# Side-chain swaps in a nanobody against a Lactobacillus phage head spike fiber domain protein

The starting design was a 125-residue nanobody that sat with all three CDRs against a patch of loops and strands on its target, a phage head spike fiber domain-containing protein from Lactobacillus. Every structure and effect described here was computed, not measured.

Target sequence: MRLFGGGEEFAKKKDVVNPNLFVGSKDFTGNWINMALVQQKDKYLDFTAICNVRPWNGIAQYIVVNKGDTFTASAYVKADAGFSFRWYVTLNADGEAGYKKVDVNPSSAAINGTGNWQKTSITFTVTGDSGAIKPRLEGDGSKSFWVAGMKLERGTVATPWCPAYSDYAMKSDLDALRAEIEQLKQK

Starting nanobody: QVQLQESGGGLVQAGGSLRLSCAASGRTFNIEAMGWFRQAPGKEREFVATILLAVGLGYYTDSVKGRFTISRDNAKNTVYLQMNSLKPDDTAVYYCAAIENTDYSLRKPENYDYWGQGTQVTVSS

The two are predicted to dock like this:
């Protein structure tokens, strides 16, 4: 039985589940960057999984941040054995002193695909003053790979996936509005 | 292919206000930011303001901070530049610009993929 969708494991009573800052990450709904890079969609657990092939780019979402903030981004990835991918965090340099994004953009070491779904994460601290980041997974474009269940959370630990708080509130507001409209139609 | 159409320019007295609009049409789903540059006669085109469409975060050149406000209406694919407390030094042609890839600075005109034709703003003393 699942409490928050298709995550790898439900949070235990004593475990911490930090809020997810990625809105609409279960199905990649909402304001996702680089949706034009998605060639195919599939399912992994309760998630929509997306396939990315464009070199050195990937699906992402802008998150408003402050210099000094520490985040952990996590996702499920399926990539062929022998294919490497990485996390890359674009700091979107417009608040930064100078143009030198290469010097401040966090990235992970190369991660090798296994042919099977695997969970991966990066912990990073915002060192620039741009005010926004867009974390992503990327590879060299030689093969496509699959991403599902993206989560961004404050702190240094990747906790079990959960929907963003706004995903819950938006659904409730829409359901209430629909009920109101139906009552008006019955006049 | 994205087309940008500016409106709202004109002549205004110093201390006055204008509101510029820029409507985007065409294949707009990949636009990450939209903003404004300006060019006075004999000068280089300079950054004024830009907004990240997904989160509404605005960036401004120092000389307009506190006077200009950039905003967006994503349903209309439109951004606005509210220009208050206008000064003669604000006189320029104002260009709307849009960028698909924000891996690079939003302050550099060479990083922007699409441009409007410009609208004249003239501030009289």
């Amino acid at each position: 039985m699942r409490l928050f969708g298709g995550g790898e494991e439900f949070a235990k009573k004593k475990d911490v589940v930090n809020p997810n800052l990625f809105v609409g990450s279960k199905d990649f709904t909402g304001n996702w960057i680089n949706m034009a890079l998605v060639q195919q969609k599939d399912k992994y657990l309760d998630f929509t999984a997306i396939c990315n092939v464009r070199p050195w780019n990937g699906i992402a979402q802008y998150i408003v941040v402050n210099k000094g903030d520490t985040f952990t981004a996590s996702a499920y990835v399926k990539a062929d054995a022998g294919f490497s991918f990485r996390w890359y965090v674009t700091l979107n340099a417009d608040g930064e002193a100078g143009y030198k994004k290469v010097d401040v953009n966090p990235s992970s070491a190369a991660i090798n695909g296994t042919g099977n779904w695997q969970k991966t994460s990066i912990t990073f601290t915002v060192t620039g003053d741009s005010g926004a980041i867009k974390p992503r997974l990327e590879g060299d474009g030689s093969k496509s790979f699959w991403v599902a269940g993206m989560k961004l959370e404050r702190g240094t630990v990747a906790t079990p996936w959960c929907p963003a708080y706004s995903d819950y509130a938006m659904k409730s507001d829409l359901d209430a509005l629909r009920a109101e409209i139906e009552q008006l139609k019955q006049k | 292919q994205v087309q940008l159409q500016e409106s709202g320019g004109g002549l205004v007295q110093a201390g006055g206000s204008l509101r510029l609009s820029c409507a985007a049409s065409g294949r707009t789903f990949n636009i990450e930011a939209m903003g404004w540059f300006r060019q006075a006669p004999g000068k280089e085109r300079e950054f004024v303001a830009t907004i990240l469409l997904a989160v509404g975060l605005g960036y401004y050149t120092d000389s307009v901070k506190g006077r200009f406000t950039i905003s967006r209406d994503n349903a209309k694919n439109t951004v606005y530049l509210q220009m208050n407390s206008l000064k003669p030094d604000d006189t320029a042609v104002y260009y709307c610009a849009a960028i698909e890839n924000t891996d690079y600075s939003l302050r550099k005109p060479e990083n922007y993929d699409y441009w409007g034709q410009g609208t004249q703003v003239t501030v009289s003393s």

Numbering runs sequentially along each chain, with no antibody scheme. In CDR1, Glu32 lay against target Ile33 and Tyr62, hydrogen bonded to that tyrosine and paired with target Lys134. In CDR2, Leu52, Ala54 and Val55 gathered around the same tyrosine, while Leu57 and Tyr59 met the target loop at Gly131 and Ser130.

CDR3 was more polar. Its Thr102 hydrogen bonded to target Tyr62 and Lys134, its Asp103 formed salt bridges with target Lys134 and Arg136, and its Ser105, Leu106 and Arg107 engaged target Asp94.

## L52I + L106F

For L52I + L106F, predicted binding moved upward, and this variant became the baseline. Binder Ile52 rested on target Tyr62 as the leucine had, whereas binder Phe106 only grazed target Asp94, without the earlier backbone hydrogen bond. These contacts did not explain the gain, and neither swap was tried alone.

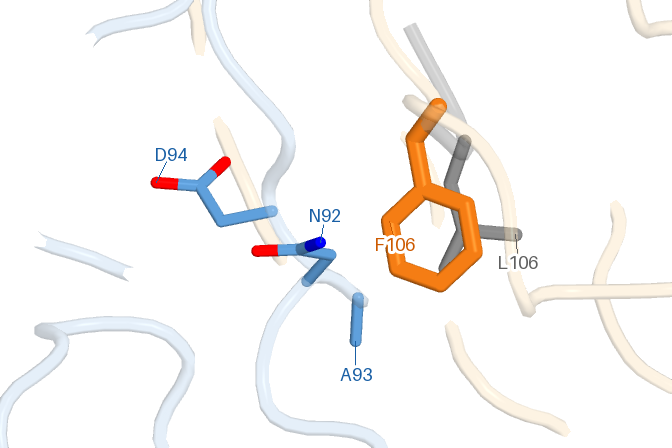
L106F near target Asn92, Ala93 and Asp94, with the old side chain gray, the new one orange and target residues blue. Dashes in these pictures mark polar contacts in a single prediction; some don't hold up in repeat predictions, and the text doesn't count them.

## D103A + R107Q

For the D103A + R107Q variant, predicted affinity fell far below the baseline. Binder Asp103 had paired with target Lys134 and Arg136, and binder Arg107 with target Asp94. With both charges removed, the nanobody could not be placed reliably, which suggested that charge pairing helped to seat CDR3.

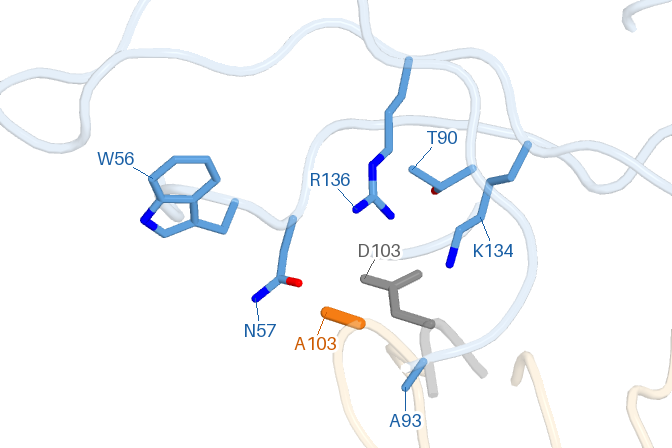
D103A with target Thr90, Lys134 and Arg136.

## V55F + D103N

The V55F + D103N swaps severely compromised modelled affinity, and no trustworthy complex emerged. Binder Val55 had fitted against target Tyr62 and Val64, where a phenyl ring may have been too large. Asparagine at binder position 103 kept the shape of aspartate but lacked the charge for its salt bridges. Either change could have been responsible.

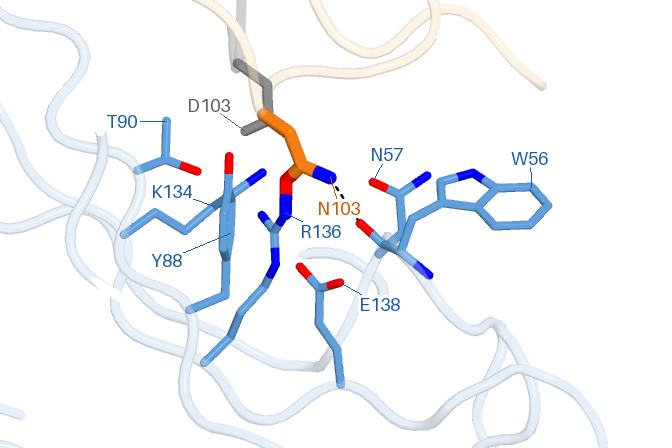
D103N with target Tyr88, Thr90, Lys134 and Arg136.

## N30G + D103N + K108R

The N30G + D103N + K108R variant was predicted to be a much weaker binder than the baseline. Binder positions 30 and 108 had no lasting contact before or after. At binder position 103, the salt bridges gave way to a hydrogen bond with target Arg136, and the nanobody shifted. The missing charge was the likeliest cause.

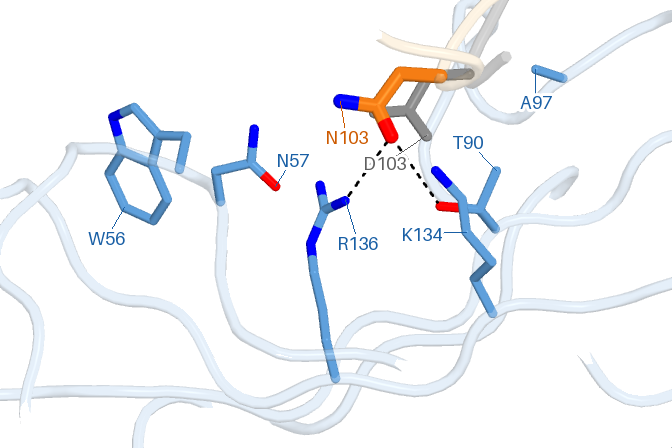
D103N near target Asn57, Thr90, Lys134 and Arg136.

## Y59T + T102V

The model suggested that Y59T + T102V left affinity lower than before. Binder Tyr59 had leaned on target Asp94 and Ser130 and bonded to the latter's backbone, but the shorter threonine scarcely reached Ser130. Binder Val102, with a methyl in place of threonine's hydroxyl, lost the hydrogen bonds to target Tyr62 and Lys134. The pose moved, plausibly because both loops had lost polar anchors.

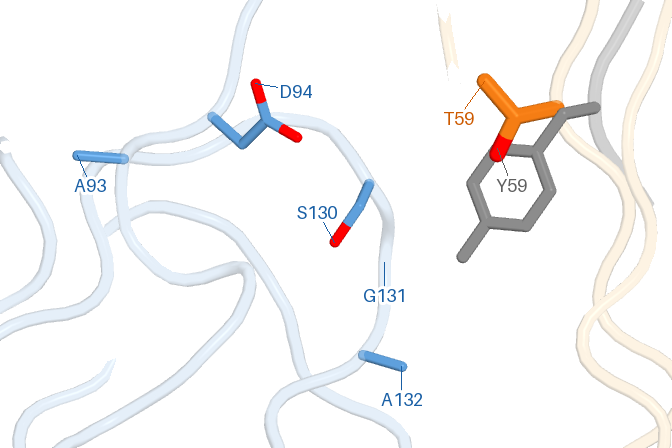
Y59T with target Asp94, Ser130 and Gly131.

## D103N + Y104G + N111S

With D103N + Y104G + N111S, the direction of computed binding was downward. Binder Asn103 again offered target Arg136 a hydrogen bond where there had been salt bridges, while binder positions 104 and 111 stayed out of regular contact. Binder Arg107 gained packing against target Asp94, apparently too little to compensate.

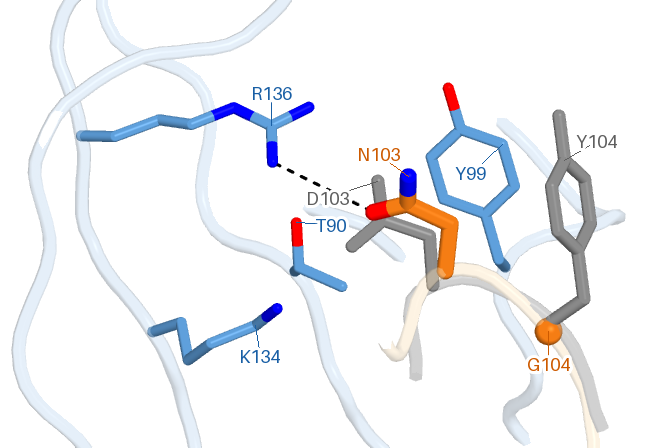
D103N and Y104G with target Thr90, Tyr99, Lys134 and Arg136.

## N101D + D103N + K108R

For N101D + D103N + K108R, expected affinity fell relative to the baseline. The negative charge in effect moved along CDR3, and the new Asp101 paired with target Lys134 and hydrogen bonded to target Asn57. In a shifted pose, binder Asn103 met target Tyr88, Asn105 and Arg136, binder Arg108 made only glancing contacts, and binder Arg107 lost its bond to the target Asp94 backbone. A nearby acid did not seem to replace the one facing Arg136.

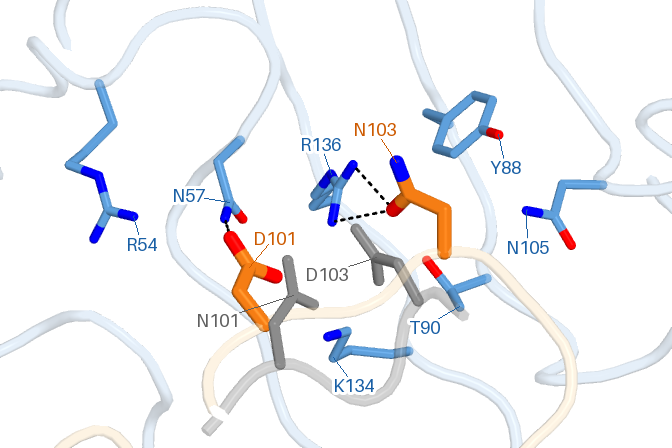
D103N and N101D with target Asn57, Tyr88, Lys134 and Arg136.

## D103N + F106Y

The D103N + F106Y pair cut predicted affinity sharply. Binder Asn103 hydrogen bonded to target Thr90 instead of pairing with the basic residues. Binder Tyr106 found no consistent partner, and binder Arg107 let go of the target Asp94 backbone, so the polar grip of CDR3 appeared to loosen at both places.

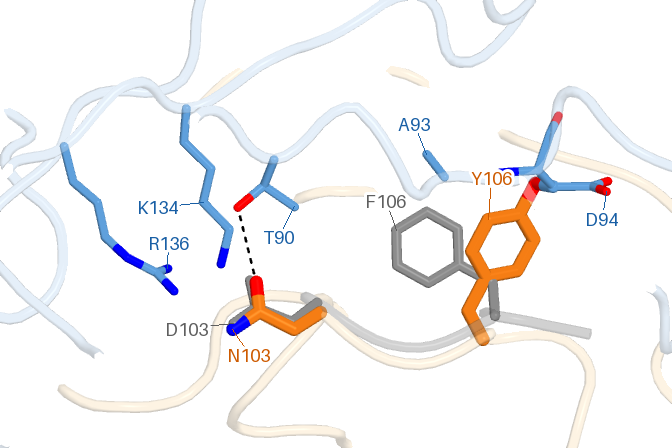
D103N and F106Y with target Thr90, Asp94, Lys134 and Arg136.

## L57N + T102W + F106Y

The L57N + T102W + F106Y variant was modelled as a far weaker binder than the baseline. It did make new contacts: binder Asn57 bonded to the target Gly131 backbone, and binder Trp102, Tyr106 and Phe29 met target Asn92, Gly95 and Ala36, respectively. However, the side-chain hydrogen bonds of binder Thr102 were gone, as was the bond from binder Arg107 to target Asp94. Accommodating tryptophan may have cost more than the new contacts returned.

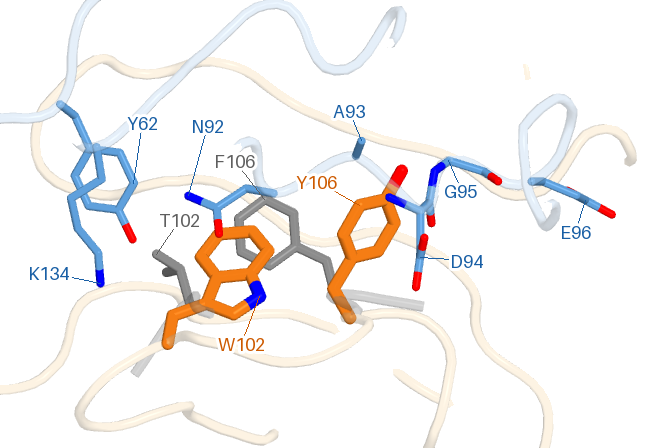
T102W and F106Y with target Tyr62, Asn92, Asp94 and Gly95.

## V55W + Y104D

In the model, V55W + Y104D left affinity much lower, with no dependable placement of the nanobody. Binder Tyr104 had made no persistent contact, so suspicion fell on crowding where binder Val55 had met target Tyr62 and Val64. That agreed with the V55F variant, although the added CDR3 charge could also have mattered.

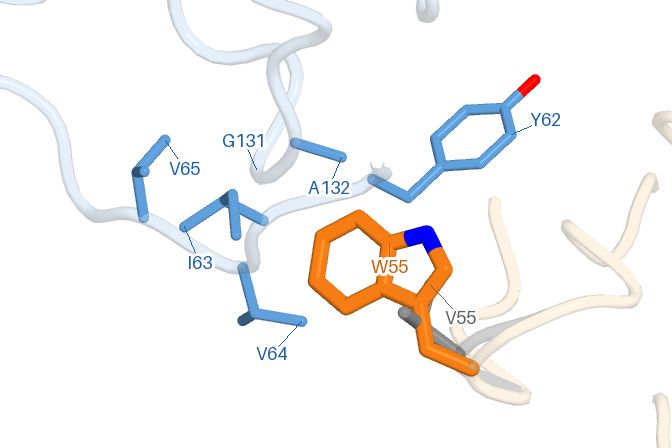
V55W laid onto the earlier design's pose, with target Tyr62, Val64 and Gly131.

## E32S + D103E

For E32S + D103E, predicted binding went steeply downward. Binder Glu103 kept the salt bridges to target Lys134 and Arg136 and bonded to target Thr90. Binder Ser32, however, lost all that the glutamate had done at target Ile33, Tyr62 and Lys134. This pointed to Glu32 as an anchor, though the longer acid at 103 might have added strain.

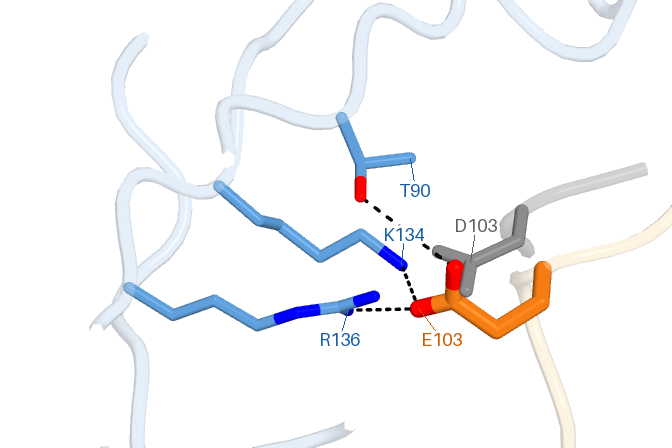
D103E with target Thr90, Lys134 and Arg136.

## L57A + Y59W + F106Q

For the L57A + Y59W + F106Q variant, computed affinity dropped far beneath the baseline. Binder Ala57 still touched target Gly131, and binder Gln106 bonded to target Asn92. Binder Trp59 lay on target Ser130 without the tyrosine's hydrogen bond, the pose changed, and binder Arg107 lost its hold on the target Asp94 backbone. The larger ring may have suited this loop poorly.

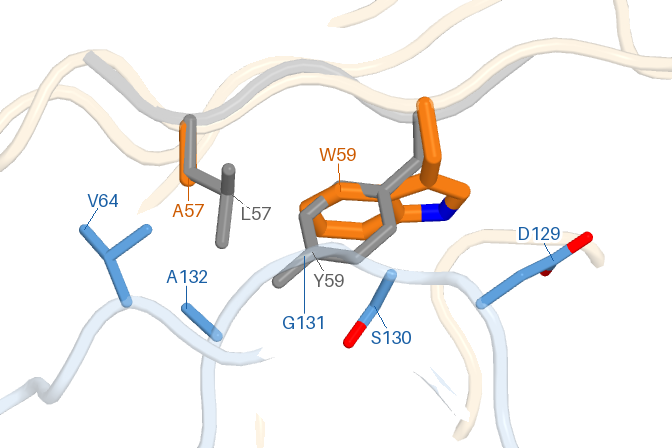
Y59W and L57A, with the old binder laid onto the new pose, beside target Asp129, Ser130 and Gly131.

## Y59T + T102R + Y104K

The Y59T + T102R + Y104K swaps reduced predicted affinity. Binder Thr59 again missed the hydrogen bond to target Ser130, and binder Arg102 bonded to target Lys134 only through its backbone. Binder Lys104 found no stable contact, though binder Leu57 picked up target Ala132. Extra positive charge near the target's basic patch was probably unhelpful too.

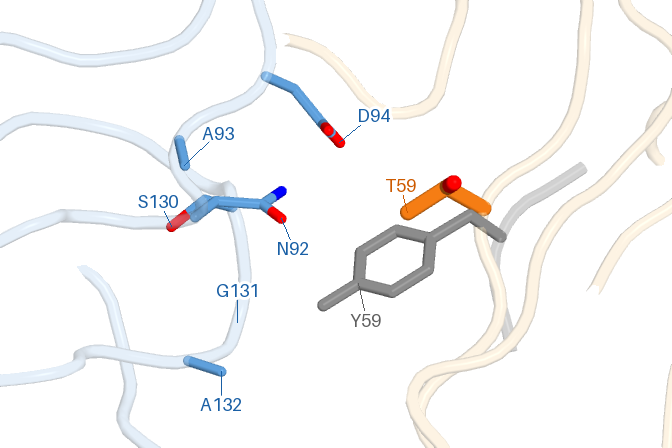
Y59T with target Asp94, Ser130 and Ala132.

## V55A + Y59A + Y104S

The V55A + Y59A + Y104S variant was expected to bind much more weakly than the baseline, and its position on the target was uncertain. The alanines removed most of the side chains that CDR2 had set against target Val64 and Ser130, and part of its cover for target Tyr62. Lost packing was a reasonable inference.

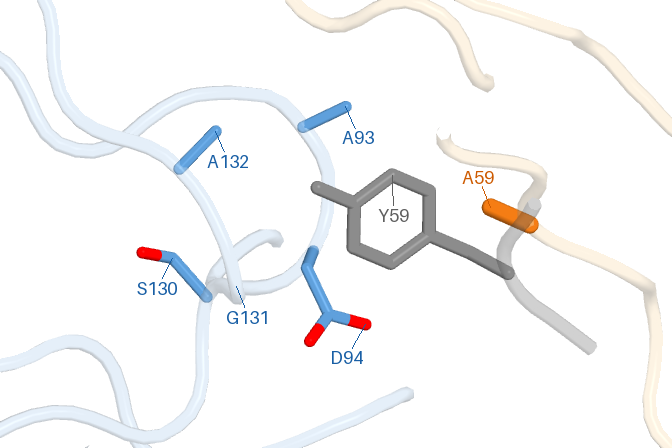
Y59A with target Asp94, Ser130 and Gly131.

## N30G + Y59N + Y104G

The model suggested that N30G + Y59N + Y104G left affinity higher than before, and this variant became the baseline. Binder Asn59 gave up packing on target Asp94 but kept the bond to the target Ser130 backbone. Binder Gly104 made a new backbone hydrogen bond to target Asn92, while binder Gly30 stayed clear of the interface.

CDR3 settled differently in a shifted pose. Its Thr102 lost the bonds to target Tyr62 and Lys134, and its Asp103 lost the Lys134 salt bridge but gained target Tyr88 and Asn105. Binder Asn101 now bonded to Lys134. Glycine's flexibility may have allowed this, but Y104G was never isolated and had also appeared in a losing variant alongside D103N.

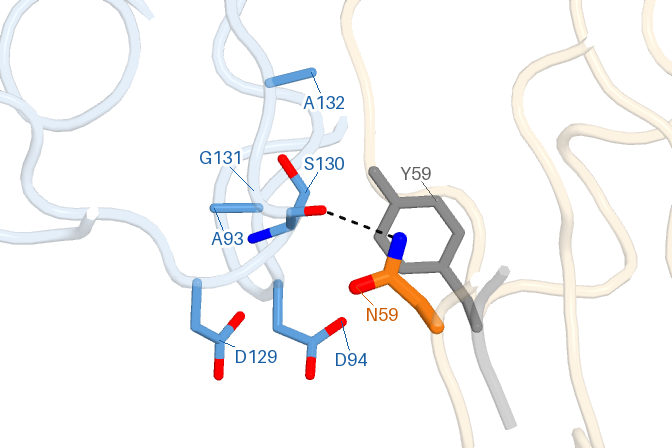
Y59N with target Asp94, Asp129, Ser130 and Gly131.

## T102V + D103N

With T102V + D103N, predicted binding turned downward from the new baseline. The backbone at binder position 102 switched from target Asn92 to Lys134, and binder Asn103 held target Arg136 by a hydrogen bond instead of a salt bridge. Binder Gly104 lost its bond to Asn92, and binder Ser105 and Phe106 lost packing on target Asp94 and Tyr62, suggesting that the disturbance spread along the loop.

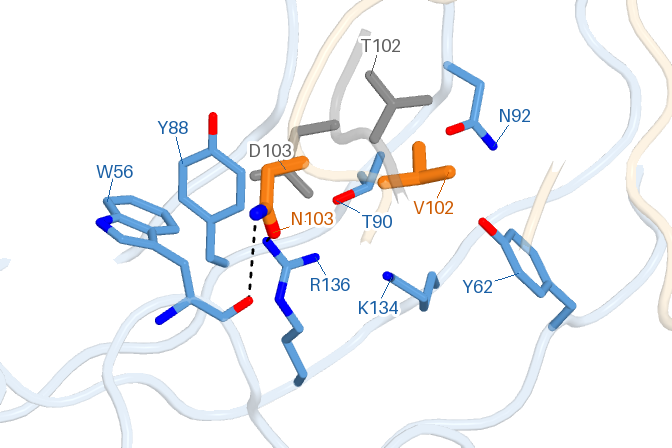
D103N and T102V with target Tyr88, Asn92, Lys134 and Arg136.

## The resulting design and what the target wants

The best design carried N30G + L52I + Y59N + Y104G + L106F. It was predicted to bind far better than the start, with a confidently modelled interface.

Final nanobody: QVQLQESGGGLVQAGGSLRLSCAASGRTFGIEAMGWFRQAPGKEREFVATIILAVGLGNYTDSVKGRFTISRDNAKNTVYLQMNSLKPDDTAVYYCAAIENTDGSFRKPENYDYWGQGTQVTVSS

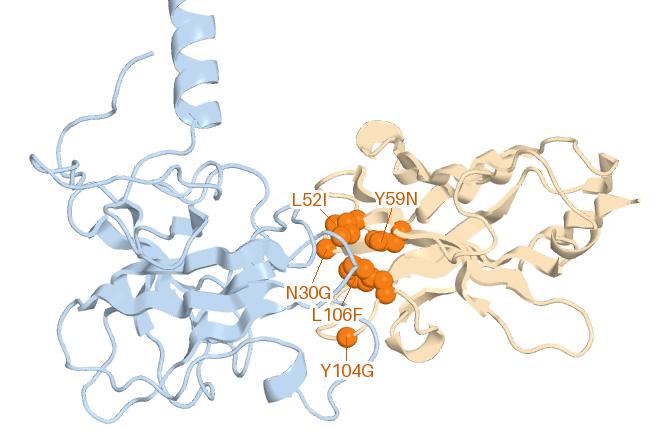
The whole final complex, with the target pale blue, the binder pale orange and side chains that differ from the start as orange spheres.

The predictions favored acids facing the target's basic residues: binder Glu32 at Lys134 and binder Asp103 at Arg136. Every variant that replaced Asp103 lost ground, even with asparagine or glutamate, although each also carried other swaps.

Around target Tyr62 and Val64, they favored a hydrophobic cover of binder Ile52, Val55 and Phe106, with binder Leu57 on target Gly131. Binder position 59 did best with a side chain that bonded to the target Ser130 backbone, as tyrosine and asparagine did. Small CDR3 residues suited the target's Asn92 to Asp94 loop, which binder Thr102 and Gly104 engaged through their backbones and binder Ser105 by packing and hydrogen bonding.

On the evidence of these combined swaps, the things to avoid in the binder were neutral residues at 32 or 103, aromatics or alanine at 55, threonine, alanine or tryptophan at 59, and valine or bulky side chains at 102.